The starting design is an antibody Fv modelled against a Veillonella type II toxin-antitoxin system toxin of the RelE/ParE family, with loops from both chains resting on the target. Every structure and every change in binding described here comes from computation, not measurement.

Target sequence: MTIKTYTSIHTEKFNKELHQQILYVAMQFSKETALQVKENIQTAILNLQLHPYMGTTPKIRNLKDNDFRMLILNKIIIFYTVVEETKTIYLLSIVDQRQDYINILNGL

Starting design: VH: QVELVQSGAEVKKPGESLKISCKGSGYTFTIFIIGWVRQAPGKGLEWMGEIDPLDGETEYSPSFQGQVTISADKSISTAYLQWSSLKASDTAMYYCARKGNYQPALAYWGQGTLVTVSS VL: DIALTQPASVSGSPGQSITISCTGTSSDVDYESGVSWYQQHPGKAPKLMIYEDSKRPSGVSNRFSGSKSGNTASLTISGLQAEDEADYYCSSRYIGIVITVFGGGTKLTVL

This is the structural model for those sequences.
């Protein structure tokens, strides 16, 4: 074993939100642009599996005592947590930065 | 290897139009926001606005809304800052800058384009 | 209201530590990943020195450190050197209104 990466687990919420983001881009711009966005997000997730703590800790008071981290990819924010005991990343939500993500995160 | 190369210095008169450019290389142009920053002679940095080159969406500082146009042509990896009618107060250094890979601070900067507007 | 206030100038002697402050005028607008700091030498583009309050980009000396307490961020330069003489800007990005703000800048003089 020469490469050690964390396992990523996608919540159903994350997958639904990702699909909605990609669908929005396909409808507003093109299928080609949507595929590029999808690939960019997939690459970001792979990099996160190699460097699980590269995201920042959100400064949101209503989420005190949470281990949430956020990875900011242009206008898209990926919320995730790291479980070090199992070397696992849980991908929790993916939203546009202008959405009221405090309310979105509180539904987790 | 990430590089932002801006167009050369400009000398203009009030009322003239101008479009300056910022070409990105060494990375996938469409996945990073490009911002524009003004610095008047002897003054501080002012954020003017930004563009997402993927979809062309822009955000402007309230101070610059309606004063300039930010655009991009992703087919040539180039962002633009444009004035329809220059004023003497537009005399400044203009920088383009790109955010870091997974954080919002401006990690990469162009060399700047000096714009001089005088009658 | 979105403003970041810095002292106009600070000075220090070689080998000393100095601190540059950056104070927000509203405590409830910092929803993003914190404060960043930029160094600018005359005639040059700014260089990112600190992001997310205290993180250093690759290639930035560990003599530069950042911190934040309440509404005030601080950039500390230890072991001051002549090449540290430059202008320094703090900056923050506000997600709710999608705006980036720079402080007014601080001129550091090394005596």
């Amino acid at each position: 074993m020469t490469i050690k990466t964390y396992t990523s687990i996608h919540t159903e919420k994350f997958n639904k939100e990702l699909h909605q983001q990609i669908l929005y881009v396909a409808m507003q711009f093109s299928k080609e642009t949507a595929l590029q966005v999808k690939e960019n997000i997939q690459t970001a997730i792979l990099n996160l599996q190699l460097h699980p703590y590269m995201g920042t800790t959100p400064k949101i008071r209503n989420l005190k005592d949470n281990d949430f981290r956020m990875l900011i990819l242009n206008k898209i924010i990926i919320f995730y947590t790291v479980v070090e005991e199992t070397k696992t990343i849980y991908l929790l939500s993916i939203v546009d930065q202008r959405q009221d993500y405090i309310n979105i995160l509180n539904g987790l | 290897q990430v590089e932002l190369v801006q167009s050369g210095a400009e000398v203009k008169k009030p009322g003239e139009s101008l479009k300056i450019s910022c070409k990105g290389s060494g990375y996938t142009f469409t996945i990073f926001i490009i911002g524009w920053v003004r610095q008047a002679p002897g003054k501080g940095l002012e954020w003017m606005g930004e563009i997402d080159p993927l979809d062309g969406e822009t955000e402007y500082s309230p101070s610059f809304q309606g004063q300039v146009t930010i655009s991009a042509d992703k087919s040539i990896s180039t962002a633009y800052l444009q004035w329809s009618s220059l004023k003497a107060s537009d005399t400044a250094m203009y920088y383009c800058a790109r955010k870091g890979n997974y954080q919002p601070a401006l990690a990469y900067w162009g060399q700047g384009t000096l714009v001089t507007v005088s009658s | 209201d979105i403003a970041l206030t810095q002292p106009a100038s600070v000075s220090g002697s070689p080998g000393q530590s100095i601190t540059i402050s950056c104070t927000g005028t509203s405590s409830d607008v910092d929803y993003e990943s914190g404060v960043s700091w930029y160094q600018q030498h005359p005639g040059k583009a700014p260089k990112l020195m600190i992001y997310e309050d205290s993180k250093r980009p690759s290639g930035v000396s560990n003599r530069f450190s950042g911190s934040k307490s309440g509404n005030t961020a601080s950039l500390t330069i230890s072991g001051l050197q002549a090449e540290d003489e430059a202008d320094y800007y703090c900056s923050s990005r506000y997600i709710g209104i999608v705006i980036t703000v720079f402080g007014g800048g601080t001129k550091l003089t090394v005596l």

Numbering is sequential along each chain. Binder residues are marked heavy or light, and all others belong to the target. Heavy CDR3 lies against a patch around Leu71 and Leu73, heavy CDR1 meets Asn74, and heavy CDR2 spans a helix and the positively charged Lys75 and Arg98. The light chain reaches Thr56, Lys59 and the stretch from Gln97 to Tyr101. Each step is compared with the working design, the best variant so far.

What happens on changing heavy Tyr102 to Asn? This CDR3 tyrosine lies against Ala44, Asn47, Met54, Leu71 and Leu73 and hydrogen bonds to Asn47. The substitution is expected to reduce affinity. No reliable pose emerges, but a small amide probably cannot cover this largely nonpolar patch.

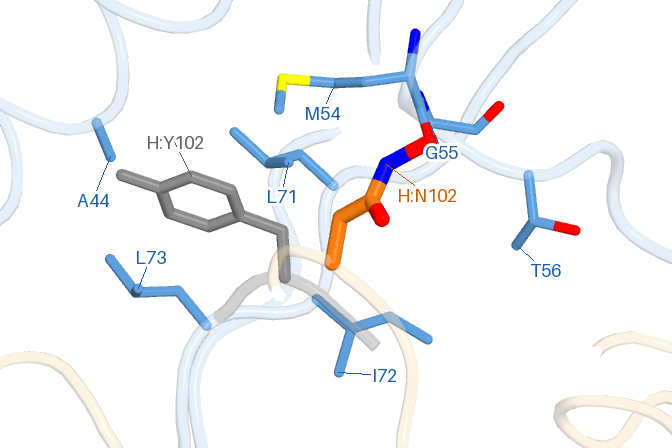
Heavy Tyr102 to Asn, with the old side chain gray, the new one orange, and target residues including Ala44, Met54 and Leu71 blue. These views use one predicted model apiece and draw its polar contacts as dashes; some don't hold up in repeat predictions, and the text doesn't count them.

How does heavy Glu57 to Trp fare? The CDR2 glutamate forms a salt bridge with Lys75. Predicted affinity is about the same, so the working design stays. The tryptophan leans on Arg98 and the pose shifts, adding contacts with Lys75 and Phe29 but breaking the salt bridges of heavy Asp55 and heavy Glu59. Gains and losses may cancel.

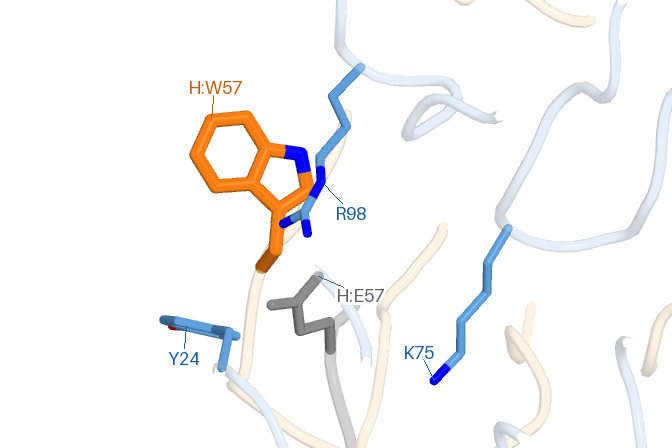
Heavy Glu57 to Trp beside target Tyr24, Lys75 and Arg98.

What about heavy Tyr102 to Thr together with light Asp53 to Tyr? The old tyrosine covers the Leu71 patch, and the aspartate, in light CDR2, pairs with Lys59. Together they are expected to reduce affinity. The pose is uncertain, and lost packing, a lost charge pair or both could be responsible.

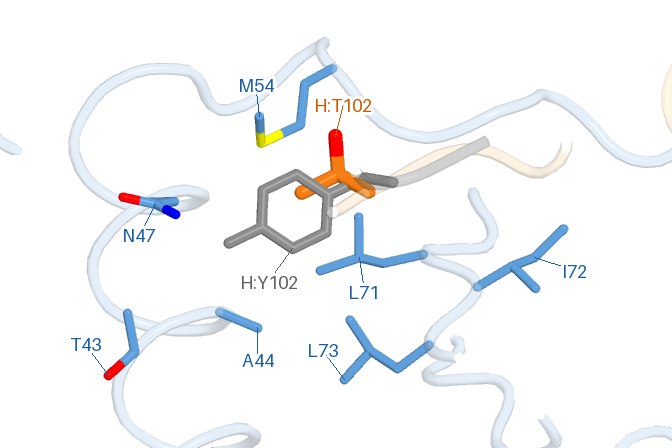
Heavy Tyr102 to Thr near target Ala44, Asn47 and Leu71.

What does heavy Thr30 to Tyr do? This CDR1 threonine only grazes Gln36. Reduced affinity is expected. The variant cannot be placed with confidence, so contacts offer no explanation.

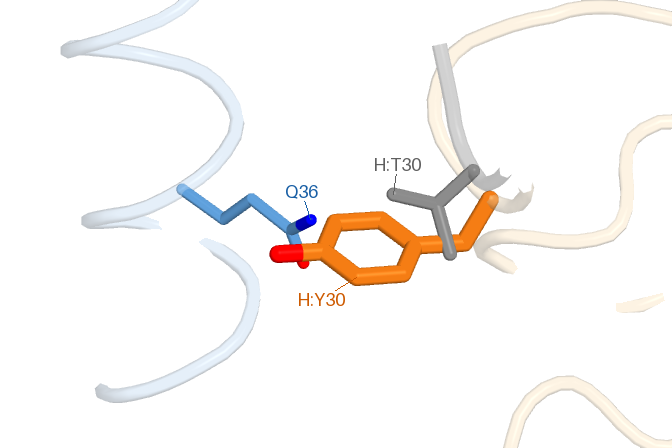
Heavy Thr30 to Tyr near target Gln36, overlaid on the earlier pose.

What follows from pairing heavy Leu54 to Phe with light Glu52 to Thr? Both sit in CDR2 loops: the leucine rests on helical Thr33 and Val37, and the glutamate touches and hydrogen bonds to Thr56. The pair is expected to reduce affinity. With no dependable pose, crowding by the ring and the threonine's shorter reach both remain possible causes.

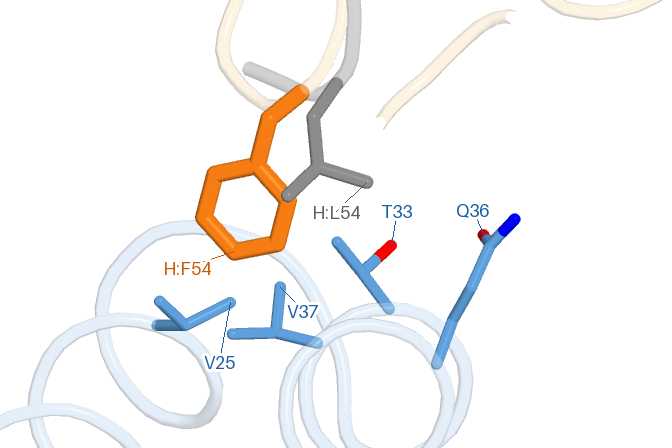
Heavy Leu54 to Phe near target Thr33 and Val37, overlaid on the earlier pose.

How does heavy Leu54 to His compare? Here only the leucine against Thr33 and Val37 changes. The prediction is for reduced affinity. The new contacts are unclear, though a flat, polar ring may fit the helix less well than leucine does.

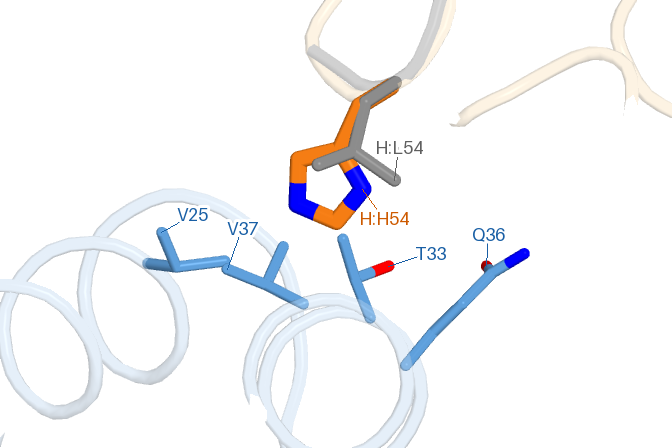
Heavy Leu54 to His on the earlier pose, with target Thr33, Gln36 and Val37.

What comes of heavy Gln103 to Asn? The CDR3 glutamine brushes Ile72. Affinity is expected to stay much the same, and the substitution is not kept. Asparagine makes the same faint contact, which suggests that the amide's reach matters little here.

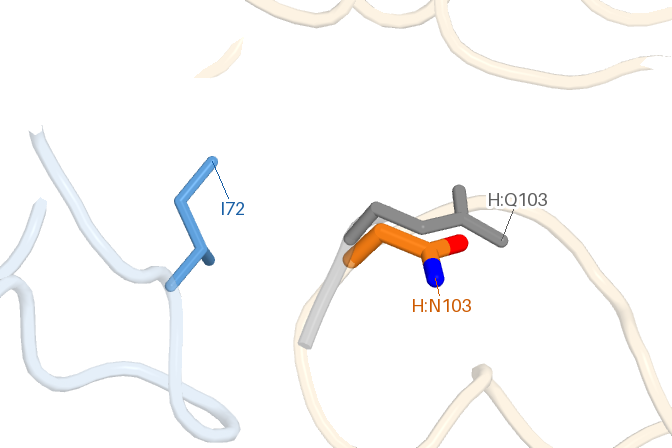
Heavy Gln103 to Asn beside target Ile72.

What if heavy Leu54 to Asn accompanies light Lys55 to Arg? The leucine sits on Thr33 and Val37, while the CDR2 lysine skims Met54 and Gly55. This combination is expected to reduce affinity, leaving the starting design as the working design. No pose is trustworthy. Lost nonpolar contact is a plausible cause, but the two effects cannot be separated.

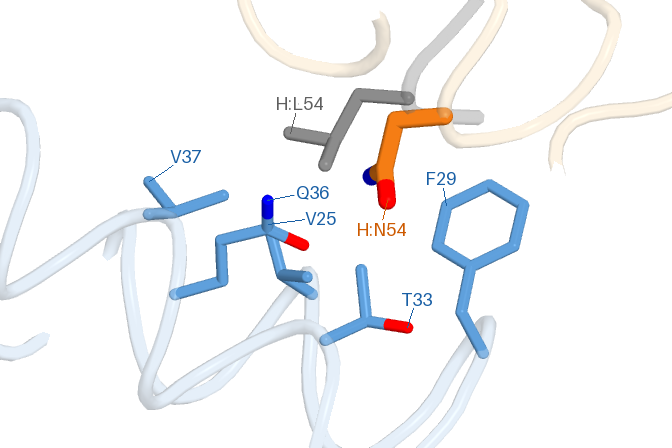
Heavy Leu54 to Asn on the earlier pose, with target Phe29, Thr33 and Val37.

What is the effect of heavy Asp55 to Thr? The CDR2 aspartate touches Phe29 and forms a salt bridge with Lys75. The substitution is expected to enhance affinity and enters the working design. Threonine keeps the Phe29 contact without the salt bridge. Heavy Leu54 gains Gln36 and heavy Glu57 gains Phe29, while heavy Ile31 leaves Asn40. A small, uncharged side chain probably suits the neighboring aromatic ring better.

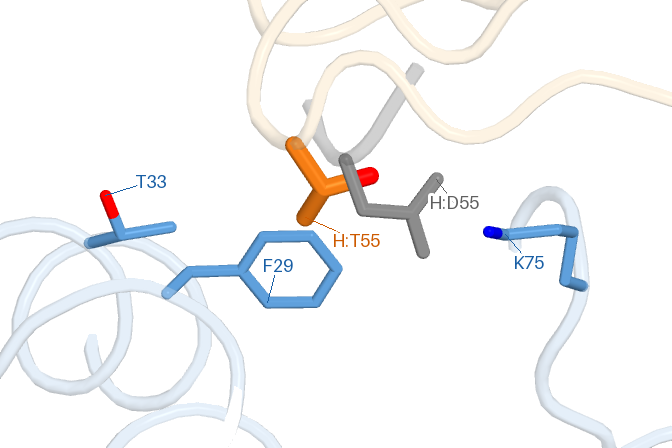
Heavy Asp55 to Thr among target Phe29, Thr33 and Lys75.

How does heavy Tyr102 to His fare? The tyrosine spans the Leu71 patch and hydrogen bonds to Asn47. A large reduction in affinity is expected. The pose is unresolved, but histidine's smaller, more polar ring likely reproduces neither the coverage nor the reach.

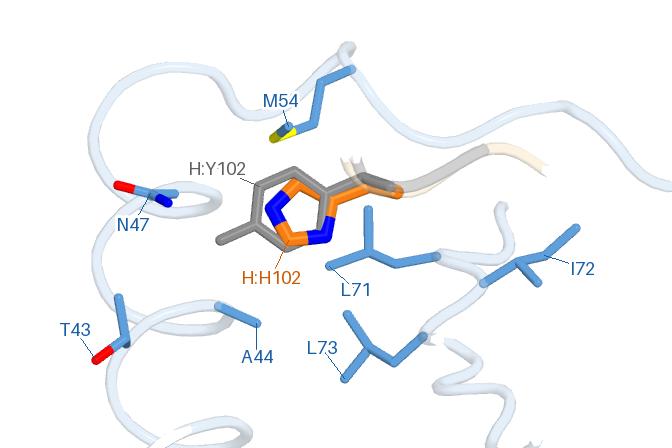
Heavy Tyr102 to His near target Asn47, Met54 and Leu73.

What does heavy Glu57 to Asp do? In the working design, the glutamate lies against Phe29 and pairs with Lys75. Shortening it is expected to reduce affinity. Aspartate hardly reaches either partner, so the same charge seems insufficient without the length to make contact.

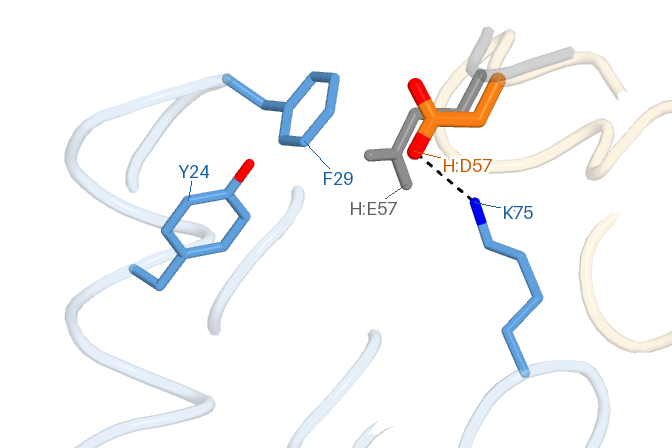
Heavy Glu57 to Asp beside target Tyr24, Phe29 and Lys75.

And heavy Asn101 to Gln? This CDR3 asparagine has no consistent contact with the target. Enhanced affinity is expected, and glutamine is carried forward. It just brushes Asn47, while heavy Ile33 loses a backbone hydrogen bond to Asn74. These contacts do not explain the gain.

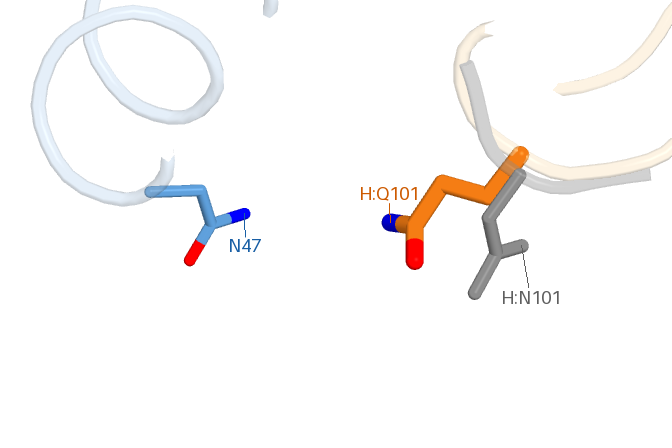
Heavy Asn101 to Gln beside target Asn47.

What happens with heavy Tyr102 to Leu? The tyrosine supplies both ring packing around Leu71 and the bond to Asn47. The substitution is expected to reduce affinity sharply. No convincing pose is found, and nonpolar character alone is apparently not enough.

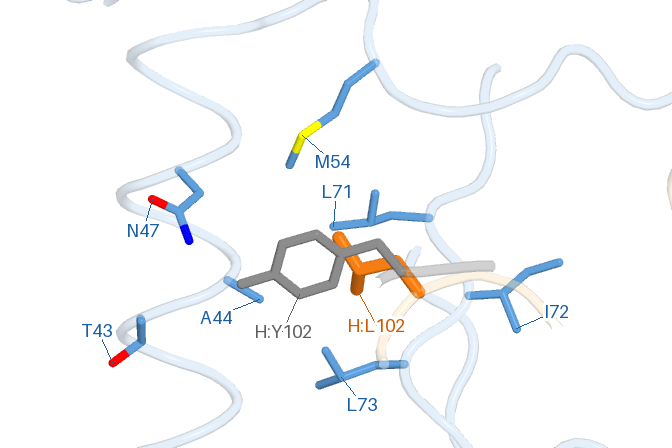
Heavy Tyr102 to Leu on the earlier pose, with target Asn47, Leu71 and Leu73.

What about light Ser33 to Leu? The CDR1 serine makes only glancing contact with Met70 and Ile72. This step is expected to enhance affinity, so leucine joins the working design. It settles against Ile72, probably covering nonpolar surface that serine leaves exposed. Light Tyr31 also gains Ile102, and light Gly96 forms a backbone hydrogen bond with Gln97. The salt bridge from heavy Asp52 to Lys75 and a hydrogen bond from light Glu32 to Tyr101 disappear.

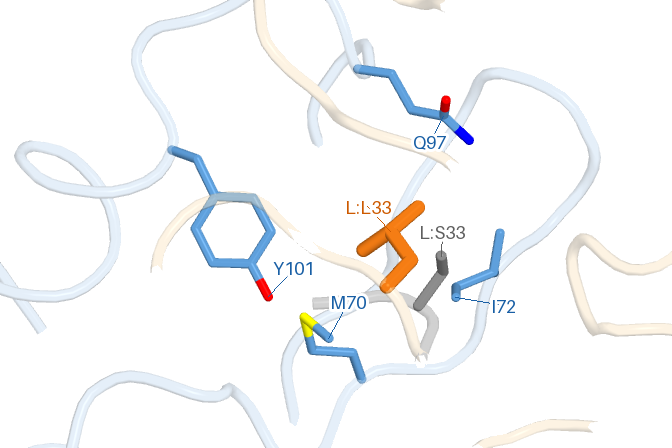
Light Ser33 to Leu with target Met70, Ile72, Gln97 and Tyr101.

How does heavy Thr55 to Met compare? The threonine rests against Phe29. Methionine is expected to reduce affinity, so threonine stays. The longer chain reaches Val25 as well as Phe29, but holding such a flexible group still may cost more than the added contact returns.

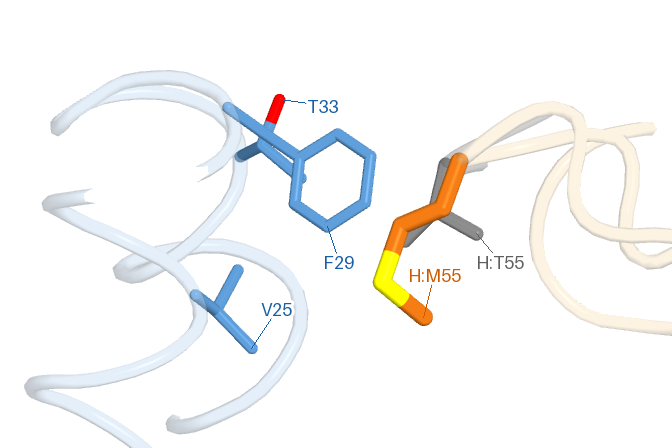
Heavy Thr55 to Met near target Val25, Phe29 and Thr33.

What comes of heavy Tyr102 to Phe? The tyrosine lies on the Leu71 patch and hydrogen bonds to Asn47. Removing its hydroxyl is expected to reduce affinity greatly. Phenylalanine keeps the same packing partners but loses the hydrogen bond, which suggests that the position needs a hydroxyl held at the ring's far end.

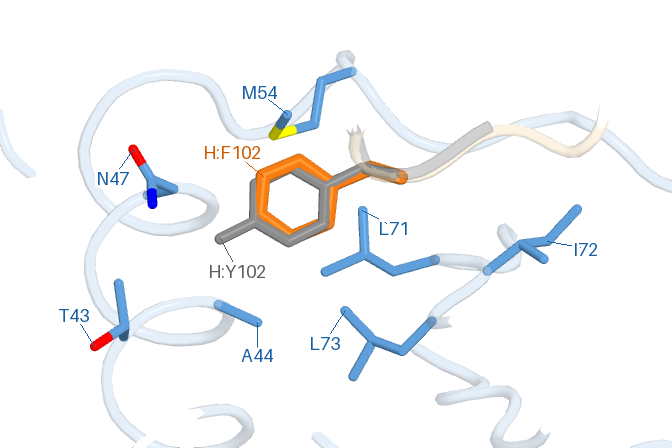
Heavy Tyr102 to Phe among target Ala44, Asn47, Met54 and Leu71.

What follows from light Gly96 to Glu? This CDR3 glycine bonds backbone to backbone with Gln97. Greatly reduced affinity is expected. The glutamate ends up near the likewise negative Asp100, heavy Pro104 loses Ile72, and light Arg93 loses a hydrogen bond to Gln97. Repulsion is a likely cause, perhaps along with the loss of glycine's backbone freedom.

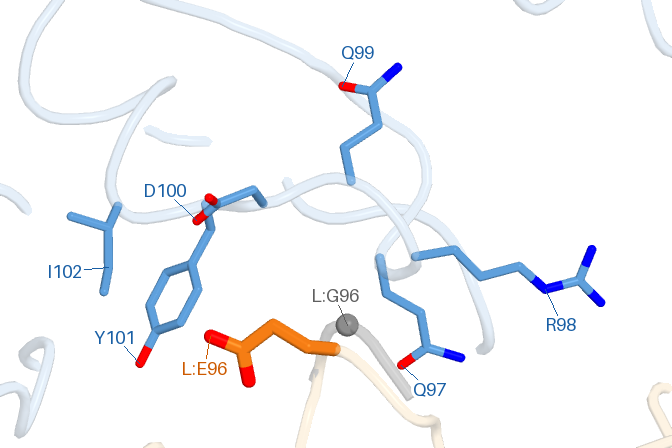
Light Gly96 to Glu near target Gln97, Asp100 and Tyr101.

What do heavy Ile31 to Asn and heavy Ile33 to Glu do together? In the current model, both CDR1 isoleucines make backbone hydrogen bonds to Asn74, and heavy Ile33 also lies against Asn74 and Lys75. The pair is expected to enhance affinity and is kept. The asparagine retains its backbone bond and adds a hydrogen bond to Asn40, while the glutamate touches Asn74 and forms a salt bridge with Lys75. That lysine also pairs with heavy Glu50, although it now lies near the positive heavy Lys99 and light Arg93. Polar partners probably suit this surface better, but neither substitution can be credited alone.

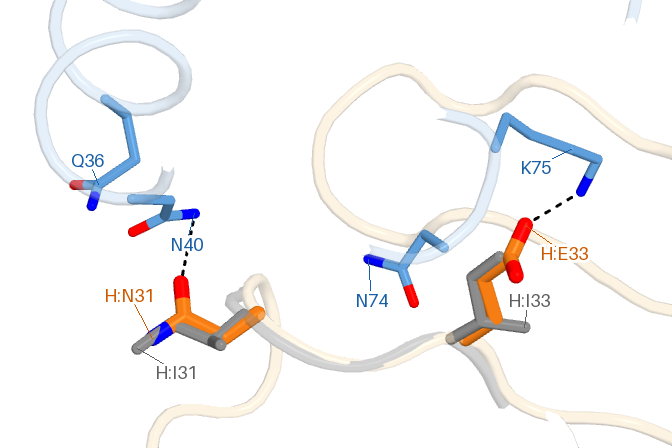
Heavy Ile31 to Asn and heavy Ile33 to Glu with target Asn40, Asn74 and Lys75.

The best design overall carries heavy Ile31 to Asn, heavy Ile33 to Glu, heavy Asp55 to Thr, heavy Asn101 to Gln and light Ser33 to Leu. Together these are expected to enhance affinity greatly over the start, and the interface is modelled with confidence.

Final design: VH: QVELVQSGAEVKKPGESLKISCKGSGYTFTNFEIGWVRQAPGKGLEWMGEIDPLTGETEYSPSFQGQVTISADKSISTAYLQWSSLKASDTAMYYCARKGQYQPALAYWGQGTLVTVSS VL: DIALTQPASVSGSPGQSITISCTGTSSDVDYELGVSWYQQHPGKAPKLMIYEDSKRPSGVSNRFSGSKSGNTASLTISGLQAEDEADYYCSSRYIGIVITVFGGGTKLTVL

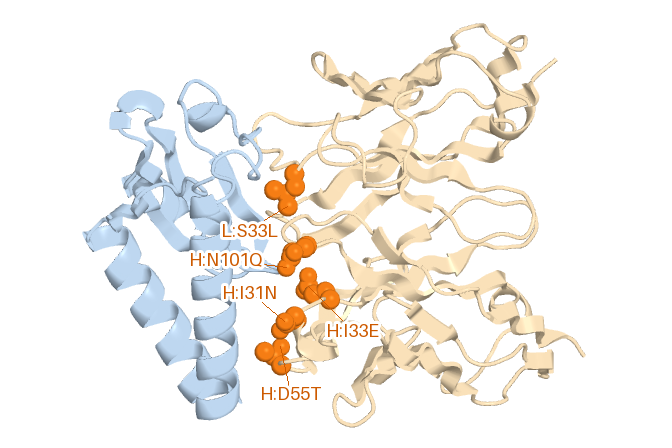
The final complex, with the target pale blue, the binder pale orange and side chains that differ from the start as orange spheres.

Against this target, the predictions favor tyrosine at heavy 102 above all, with its ring on the Leu71 patch and a hydrogen bond to Asn47. Along the Phe29 helix they favor leucine at heavy 54, a small neutral threonine at heavy 55 and a side chain with glutamate's reach at heavy 57. Around Asn40, Asn74 and Lys75 they prefer an amide at heavy 31 combined with an acid at heavy 33, and over Met70 and Ile72 a nonpolar leucine at light 33. Glutamine is preferred at heavy 101 for reasons that remain unclear. They weigh against replacing heavy Tyr102, even with phenylalanine, and against tyrosine at heavy 30, histidine at heavy 54, methionine at heavy 55, a shortened acid at heavy 57, and a negative charge at light 96 beside Asp100.